Q: What surface of the target does this nanobody cover?

A: It covers a lysine-rich patch of strands and loops, running out toward the C-terminus, on the large ribosomal subunit protein bL27 from the Patescibacteria group. Every structure and outcome here is computed, and none is measured.

Q: These are the sequences, numbered sequentially along each chain, not by an antibody scheme.

Target: MAHKKAGGSTTLGRESESKRLGVKLQDGQYAKVGAILIRQRGTKYHPGLNVKKGKDDTLFSTIAGFVKFTTKKLLKFNGQLKDSKIVNVLPTAPIKK

Starting binder: QVQLVESGGGLVQAGGSLRLSCVVSGSYSSNYAMGWYRQAPGKQRELVAAIFSDGDKAYVDSVKGRFTISKDNAKKTVYLQMNSLKPEDTADYFCNLPDLDNPSDGVWGQGTQVTVSS

The predicted pose of the binder on its target:
């Protein structure tokens, strides 16, 4: 009944899986509310529409919808434009025109 | 810096049409997306339509087939054509340029009220 109070939690393997960084949902895939889109250290990918960044730089969806990656050019410290990757979640799949 | 001005709202009967405009002043050409949002009384602001720099568009299900987002880069204007309007479409409509670091704090316009009477 009180077996949960044992202090034998010296196994540290729980956090080793969080080192599997990367894109978790690809462009066009469906995300549920709160779905993890990207695990990263730093902001290689930026949060776009309906996406938020957590304290550990993880990007997650705030709605259920379809993942869309986009690129925006940003002015960097050297005065050069560099492509920045943005992940969005859309309520319906994008319509190409 | 960037400023957004919405216009085109008003009172319309159900089944009618309105065209919203969002004029962008400043540096628009490098933006990856523009969104139209709406907020009805007592509800949270929701994305209604988005247009991306690659020409892709997205809509919320409740407006798909009735609303069309478009842009005119020469006029730096984004439009929302709203057809077959329903009372449920009554809301304040806002255009938005998302901020990369904080999308909810991106550039917003003042809003334009759309009221659809039954």
């Amino acid at each position: 009944m009180a077996h949960k109070k044992a202090g034998g939690s010296t196994t540290l393997g729980r956090e080793s899986e969080s080192k599997r960084l990367g894109v978790k949902l690809q462009d066009g895939q469906y995300a549920k509310v709160g779905a993890i889109l990207i695990r990263q250290r730093g902001t290689k990918y930026h949060p776009g529409l309906n996406v938020k960044k957590g304290k550990d730089d993880t990007l997650f969806s705030t709605i259920a919808g379809f993942v869309k990656f986009t690129t925006k050019k940003l002015l960097k410290f050297n005065g050069q434009l560099k492509d920045s990757k943005i992940v969005n979640v859309l309520p319906t799949a994008p319509i190409k025109k | 810096q960037v400023q957004l001005v919405e216009s085109g709202g008003g009172l319309v009967q159900a089944g009618g049409s309105l065209r919203l405009s969002c004029v962008v002043s400043g540096s628009y050409s490098s933006n990856y997306a523009m969104g139209w949002y709406r907020q009805a009384p007592g509800k949270q602001r929701e994305l209604v339509a988005a247009i991306f720099s690659d020409g892709d568009k997205a809509y919320v299900d409740s407006v798909k087939g009735r609303f069309t987002i478009s842009k005119d880069n020469a006029k730096k204007t984004v439009y929302l054509q709203m057809n077959s309007l329903k009372p449920e479409d009554t809301a304040d409509y806002f255009c938005n340029l998302p901020d990369l670091d904080n999308p909810s704090d991106g550039v917003w316009g003042q809003g334009t009220q759309v009221t659809v009477s039954s």

Which binds more strongly, the starting binder or its Asp56Thr variant?

A: The starting binder is predicted to, so it remains the running best. Its Asp56, in CDR2, forms a salt bridge with target Lys68 and lies against Pro94 and Lys96. The variant has no reliable pose, but threonine lacks the charge that suits those lysines.

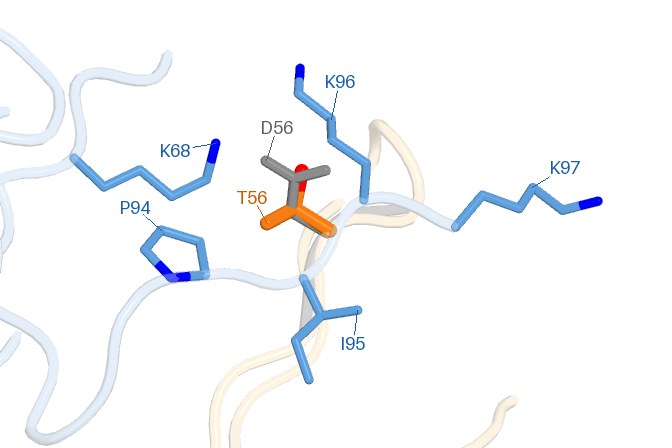
Asp56Thr near target Lys68, Pro94 and Lys96, with the old side chain gray, the new one orange and target residues blue. Dashes in these pictures mark polar contacts in a single prediction; a bond that most other predictions lack is treated as absent in the text.

Q: How does Phe52Tyr compare with the running best?

A: It probably underperforms by a wide margin. Binder Phe52, in CDR2, nestles among target Leu49, Lys68, Thr70, Asn88 and Leu90. With tyrosine, no dependable pose emerges, perhaps because this snug site cannot accommodate a hydroxyl.

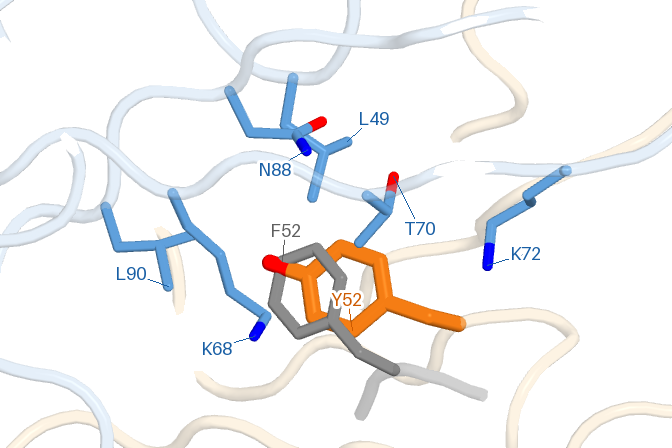
Phe52Tyr among target Leu49, Lys68, Thr70, Asn88 and Leu90.

Q: Briefly: Lys57Ile and binding?

A: It greatly improves predicted binding and becomes the running best. This CDR2 position keeps its backbone hydrogen bond to target Ile95, and isoleucine adds contact with Lys97, whose backbone now bonds to binder Gly55. Isoleucine favors extended backbones and removes a positive charge beside a lysine-rich tail; either may help.

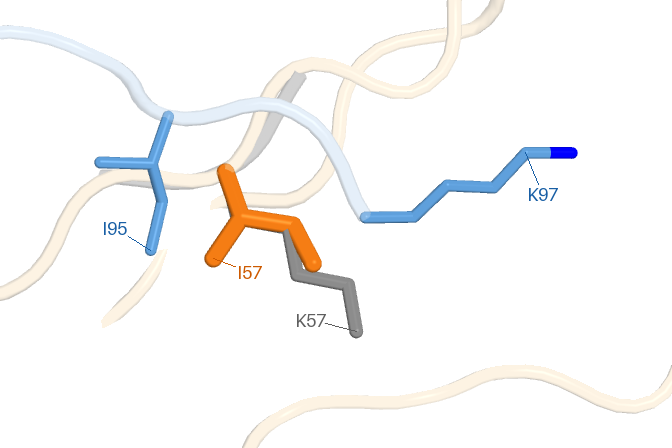
Lys57Ile beside target Ile95 and Lys97.

Q: Does binding rise after Ile51Leu?

A: No, it is predicted to fall. Neither side chain at this CDR2 position keeps contact with the target, so the contacts do not explain the loss.

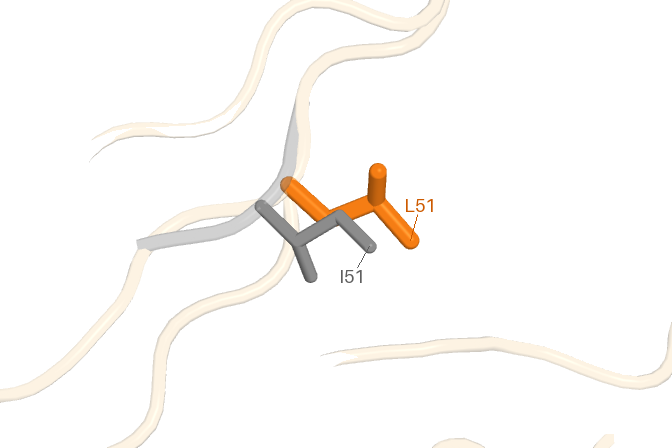
Ile51Leu, with no target residue close enough to draw.

Q: Rank Asp54Asn with Asp101Tyr against the running best.

A: The running best is predicted to bind far more strongly. Binder Asp54, in CDR2, loses its salt bridge to target Lys68, and Asp101, in CDR3, its hydrogen bond to His46. Neither replacement finds a steady partner. Removing two acids plausibly hurts against so basic a surface, though their shares are unclear.

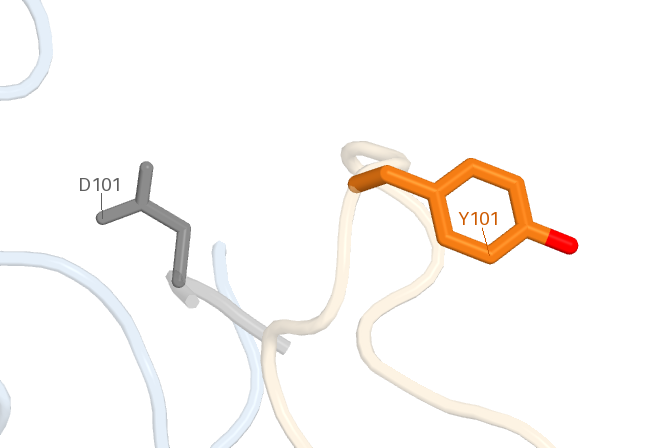
Asp101Tyr, with the old binder laid onto the new pose and no target residue near enough to draw.

Q: Evaluate Tyr32Trp with Tyr59Arg.

A: The pair probably does much worse. In CDR1, the larger ring at 32 trades target Ile86 for Lys72. In CDR2, Arg59 keeps the backbone hydrogen bond to Thr92 but brings positive charge toward a positive target. Binder Asp101 also loses its bond to His46. Either mutation could be responsible.

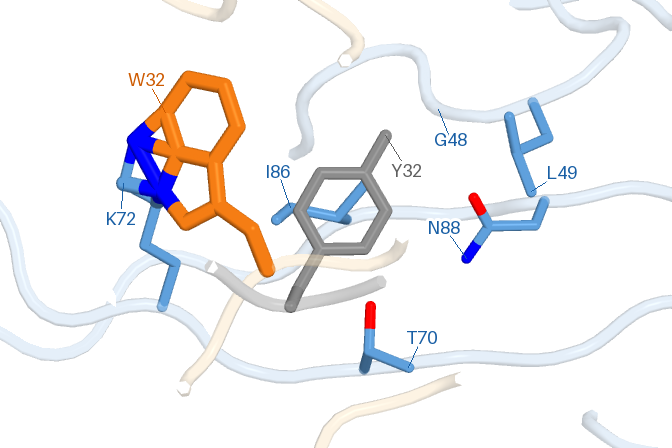
Tyr32Trp near target Thr70, Lys72 and Ile86.

Q: What do Asp56Glu and Tyr59Lys together do to binding?

A: They sharply impair it in the predictions, leaving no trustworthy pose. In the running best, Asp56 bridges both Lys68 and Lys96 of the target, and Tyr59 bonds to Thr92. A longer acid may fit poorly, and the added lysine may be repelled.

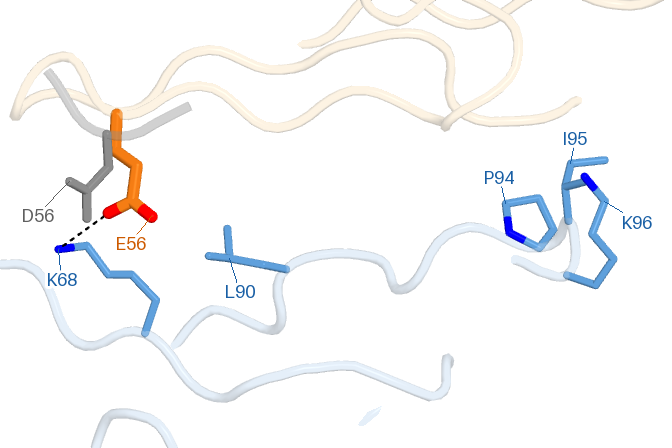
Asp56Glu near target Lys68, Pro94 and Lys96.

Q: Does binding rise with Asp54Tyr and Tyr59Leu?

A: No, it is expected to fall steeply, and the complex cannot be placed with confidence. Tyrosine cannot replace Asp54's salt bridge to target Lys68, while leucine removes the ring near Thr92. Their effects cannot be separated.

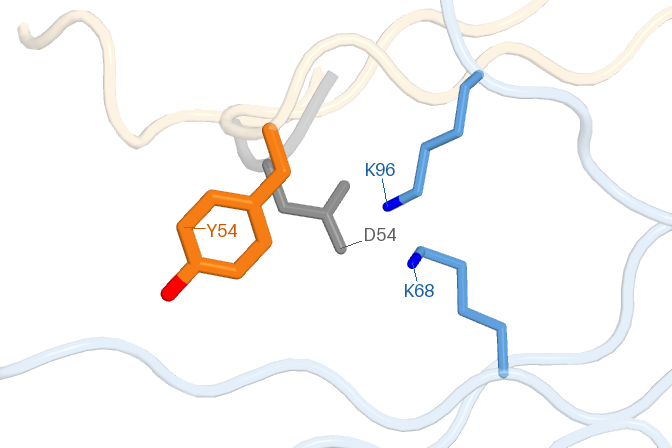
Asp54Tyr near target Lys68 and Lys96, with the variant laid onto the earlier design's pose.

Q: Which is stronger, the running best or Asp56Ser with Leu100Glu?

A: The running best appears far stronger, and the variant has no settled pose. Serine gives up the charge that pairs with target Lys68 and Lys96. Leu100, in CDR3, rests against target His46, Leu74 and Ile86, a largely hydrophobic spot that probably suits glutamate poorly.

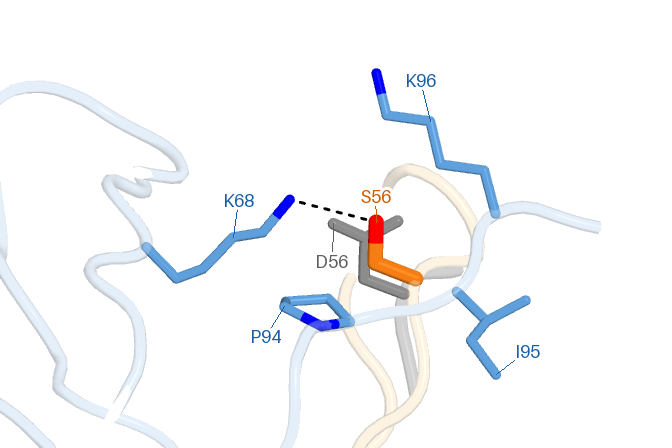
Asp56Ser near target Lys68, Pro94 and Lys96.

Q: How does Asp56Glu fare when paired with Pro103Val?

A: It probably underperforms the running best. Glu56 keeps the salt bridge to target Lys68 but loses the one to Lys96, and binder Gly55's bond to Lys97 disappears. In CDR3, Val103 gives up proline's contacts with target Gly48 and Leu49. Charge alone may be insufficient at 56, though valine could also contribute.

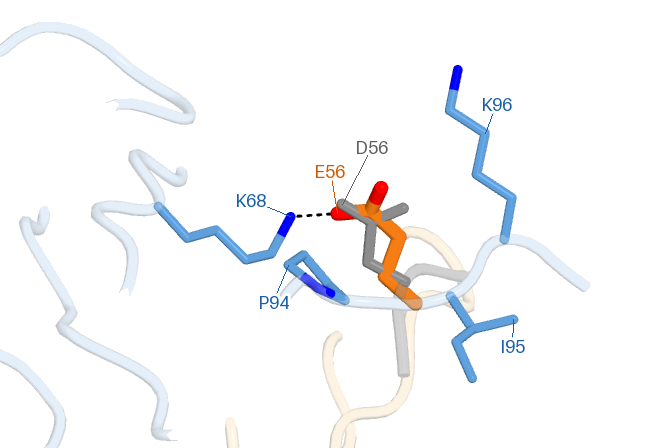
Asp56Glu in this variant, beside target Lys68, Ile95 and Lys96.

Q: Briefly: Tyr59Phe with Ser104Asp?

A: The pair improves predicted binding and is carried forward. Phe59 retains the backbone bond to target Thr92, which needs no hydroxyl. In CDR3, Ser104 had no steady partner, whereas aspartate forms a salt bridge with target Lys52. Binder Ile57 also gains contact with Ile95. The new charge pair is a plausible cause, but neither mutation is tested alone.

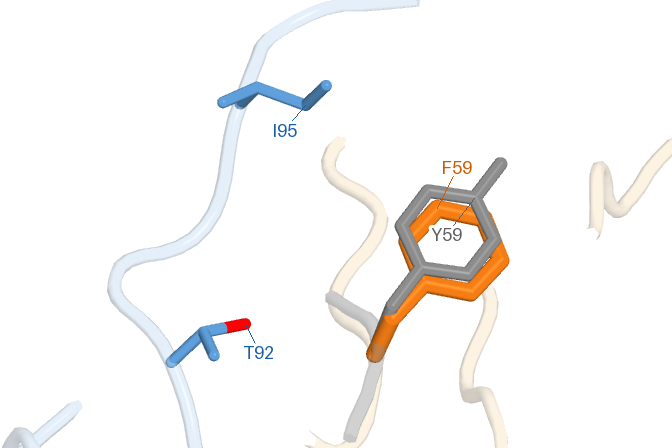
Tyr59Phe beside target Thr92 and Ile95.

Q: Does binding rise after Asp56Ser with Phe59Tyr?

A: No, the prediction is a large fall, with no credible pose. Tyr59 bonded to target Thr92 in earlier designs, so suspicion falls mainly on serine, which cannot form Asp56's salt bridges to Lys68 and Lys96.

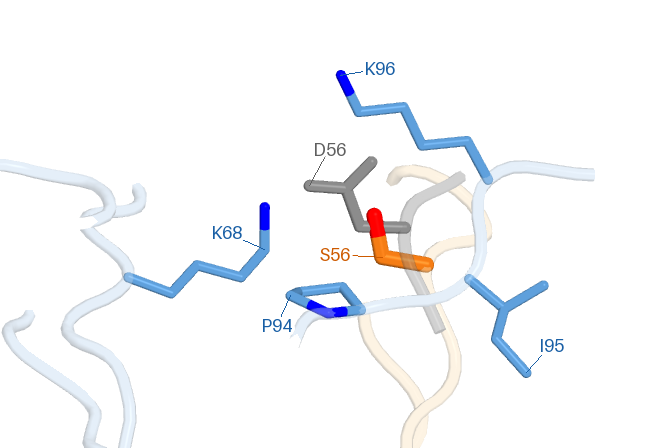
Asp56Ser in this variant, near target Lys68, Ile95 and Lys96.

Q: Rank Ile57Asp with Phe59Arg against the running best.

A: The running best is modelled as much stronger, and the variant's placement is uncertain. Aspartate removes the hydrophobic side chain lying along target Ile95 and Lys97, while arginine adds positive charge near Thr92. An extra acid evidently does not guarantee a predicted gain, though arginine may be the problem.

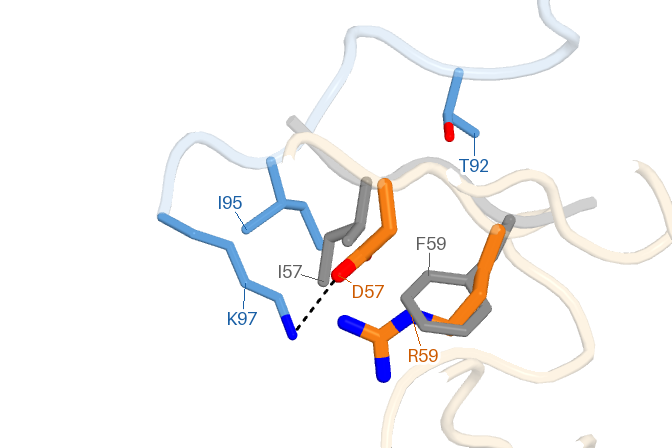
Ile57Asp and Phe59Arg near target Thr92, Ile95 and Lys97.

Q: Evaluate Asn96Lys with Pro103Leu.

A: This variant probably outperforms the running best, and replaces it. In CDR3, Asn96 only grazed target Leu49, and Pro103 touched Pro47 and Gly48. Neither new residue makes steady contact. Instead, framework Tyr37 gains a hydrogen bond to target Asn50 and binder Pro98 meets Gly48, while some contacts with Ile86 and His46 are lost. The loop may settle differently, but similar gains appear in variants predicted to be weaker, so the contacts leave the benefit unexplained.

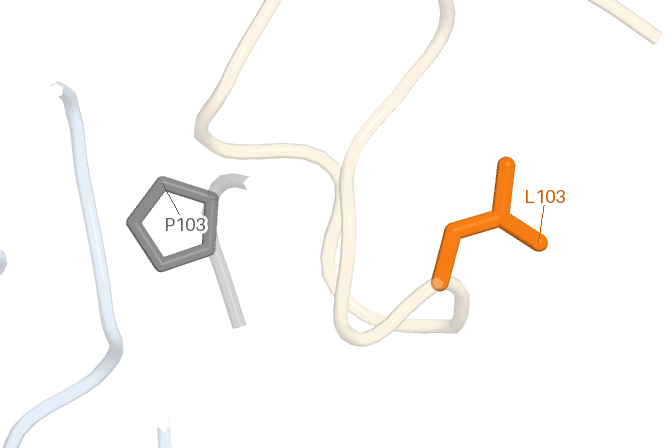
Pro103Leu, with the old binder laid onto the new pose and no target residue within drawing range.

Q: Briefly: Asp99Glu and binding?

A: It has essentially no predicted effect, so Asp99 stays. Both CDR3 acids make a backbone hydrogen bond to target Lys72 and touch Lys72 and Ile86. Glutamate also reaches His46 with a hydrogen bond, without evident benefit.

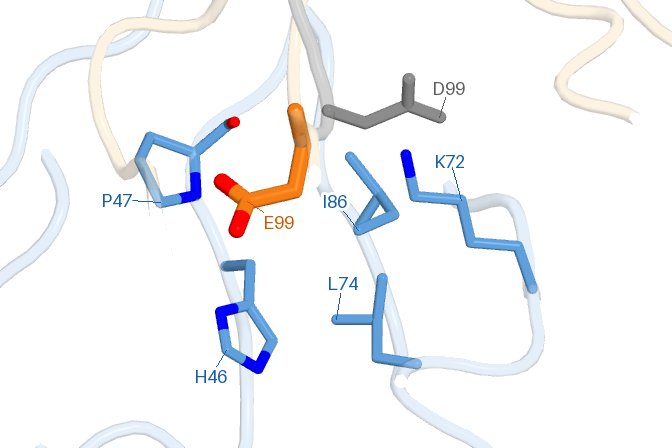
Asp99Glu near target His46, Lys72 and Ile86.

Q: Does binding rise after Pro98Ile with Gly106Gln?

A: No, it drops heavily in the predictions. Both sit in CDR3. Ile98 touches target Gly48 and Leu49 as proline did, and Gln106 just brushes Pro47, where glycine had no steady contact. Binder Tyr37, however, loses its hold on target Asn50.

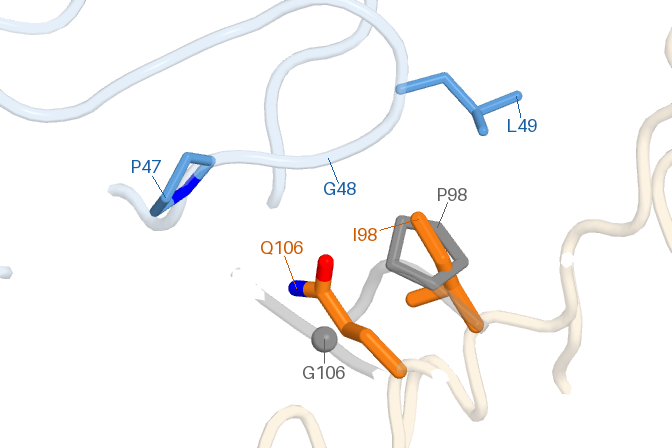
Pro98Ile and Gly106Gln near target Pro47, Gly48 and Leu49.

Q: Which is stronger, the running best or Pro98Ile alone?

A: The running best, by a large predicted margin, so this mutation is damaging even without Gly106Gln. Contacts with target Gly48 and Leu49 persist, but binder Tyr37 loses Leu49 and Asn50. Proline's rigid ring probably shapes CDR3 in a way that isoleucine cannot.

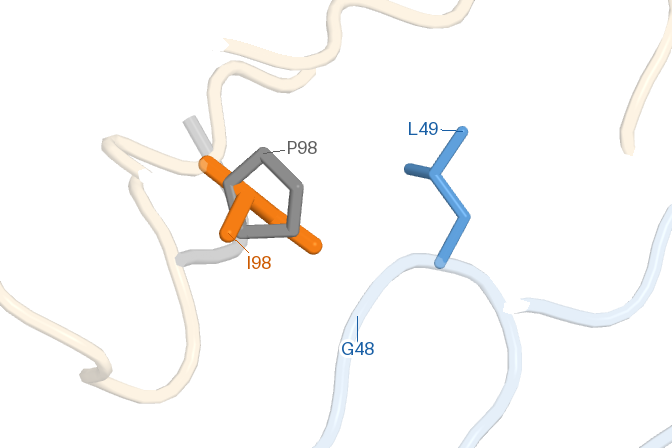
Pro98Ile beside target Gly48 and Leu49.

Q: Which design is best overall?

A: The one carrying Lys57Ile, Tyr59Phe, Asn96Lys, Pro103Leu and Ser104Asp. It has a confidently modelled interface and is predicted to bind far better than the start.

Final binder: QVQLVESGGGLVQAGGSLRLSCVVSGSYSSNYAMGWYRQAPGKQRELVAAIFSDGDIAFVDSVKGRFTISKDNAKKTVYLQMNSLKPEDTADYFCKLPDLDNLDDGVWGQGTQVTVSS

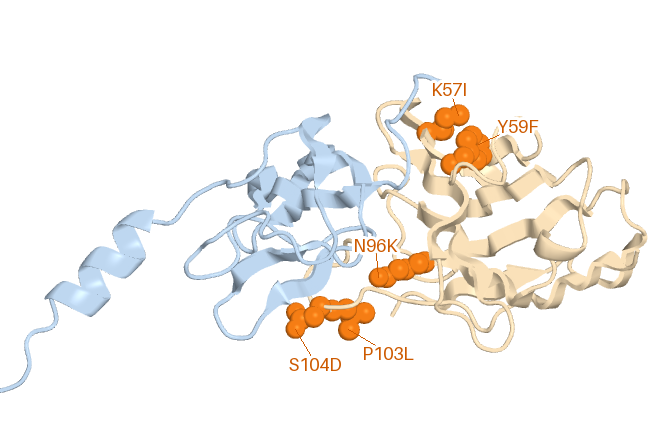
The final complex, with the target pale blue, the binder pale orange and side chains that differ from the start as orange spheres.

Q: What does this target want from a binder?

A: The predictions favor acids facing its lysines. In the final design, Asp54 and Asp56 meet target Lys68, and Asp56 also meets Lys96. Asp101 pairs with Lys72, Asp104 now with Lys53, and Asp105 with Lys52. Position 99 accepts either acid.

They also favor closely fitted nonpolar residues: Phe52 against target Leu49 and Leu90, Ile57 along the Ile95 to Lys97 tail, and Pro98 over Gly48 and Leu49. Backbone hydrogen bonds from binder Gly55, Ile57 and Phe59 hold the target's C-terminal stretch, and framework Tyr37 engages Asn50.

They argue against replacing Asp56, adding a hydroxyl at 52, or swapping Ile51 for leucine or Pro98 for isoleucine. On evidence from paired mutations only, they also discourage removing the acid at 54 or placing a positive side chain at 59.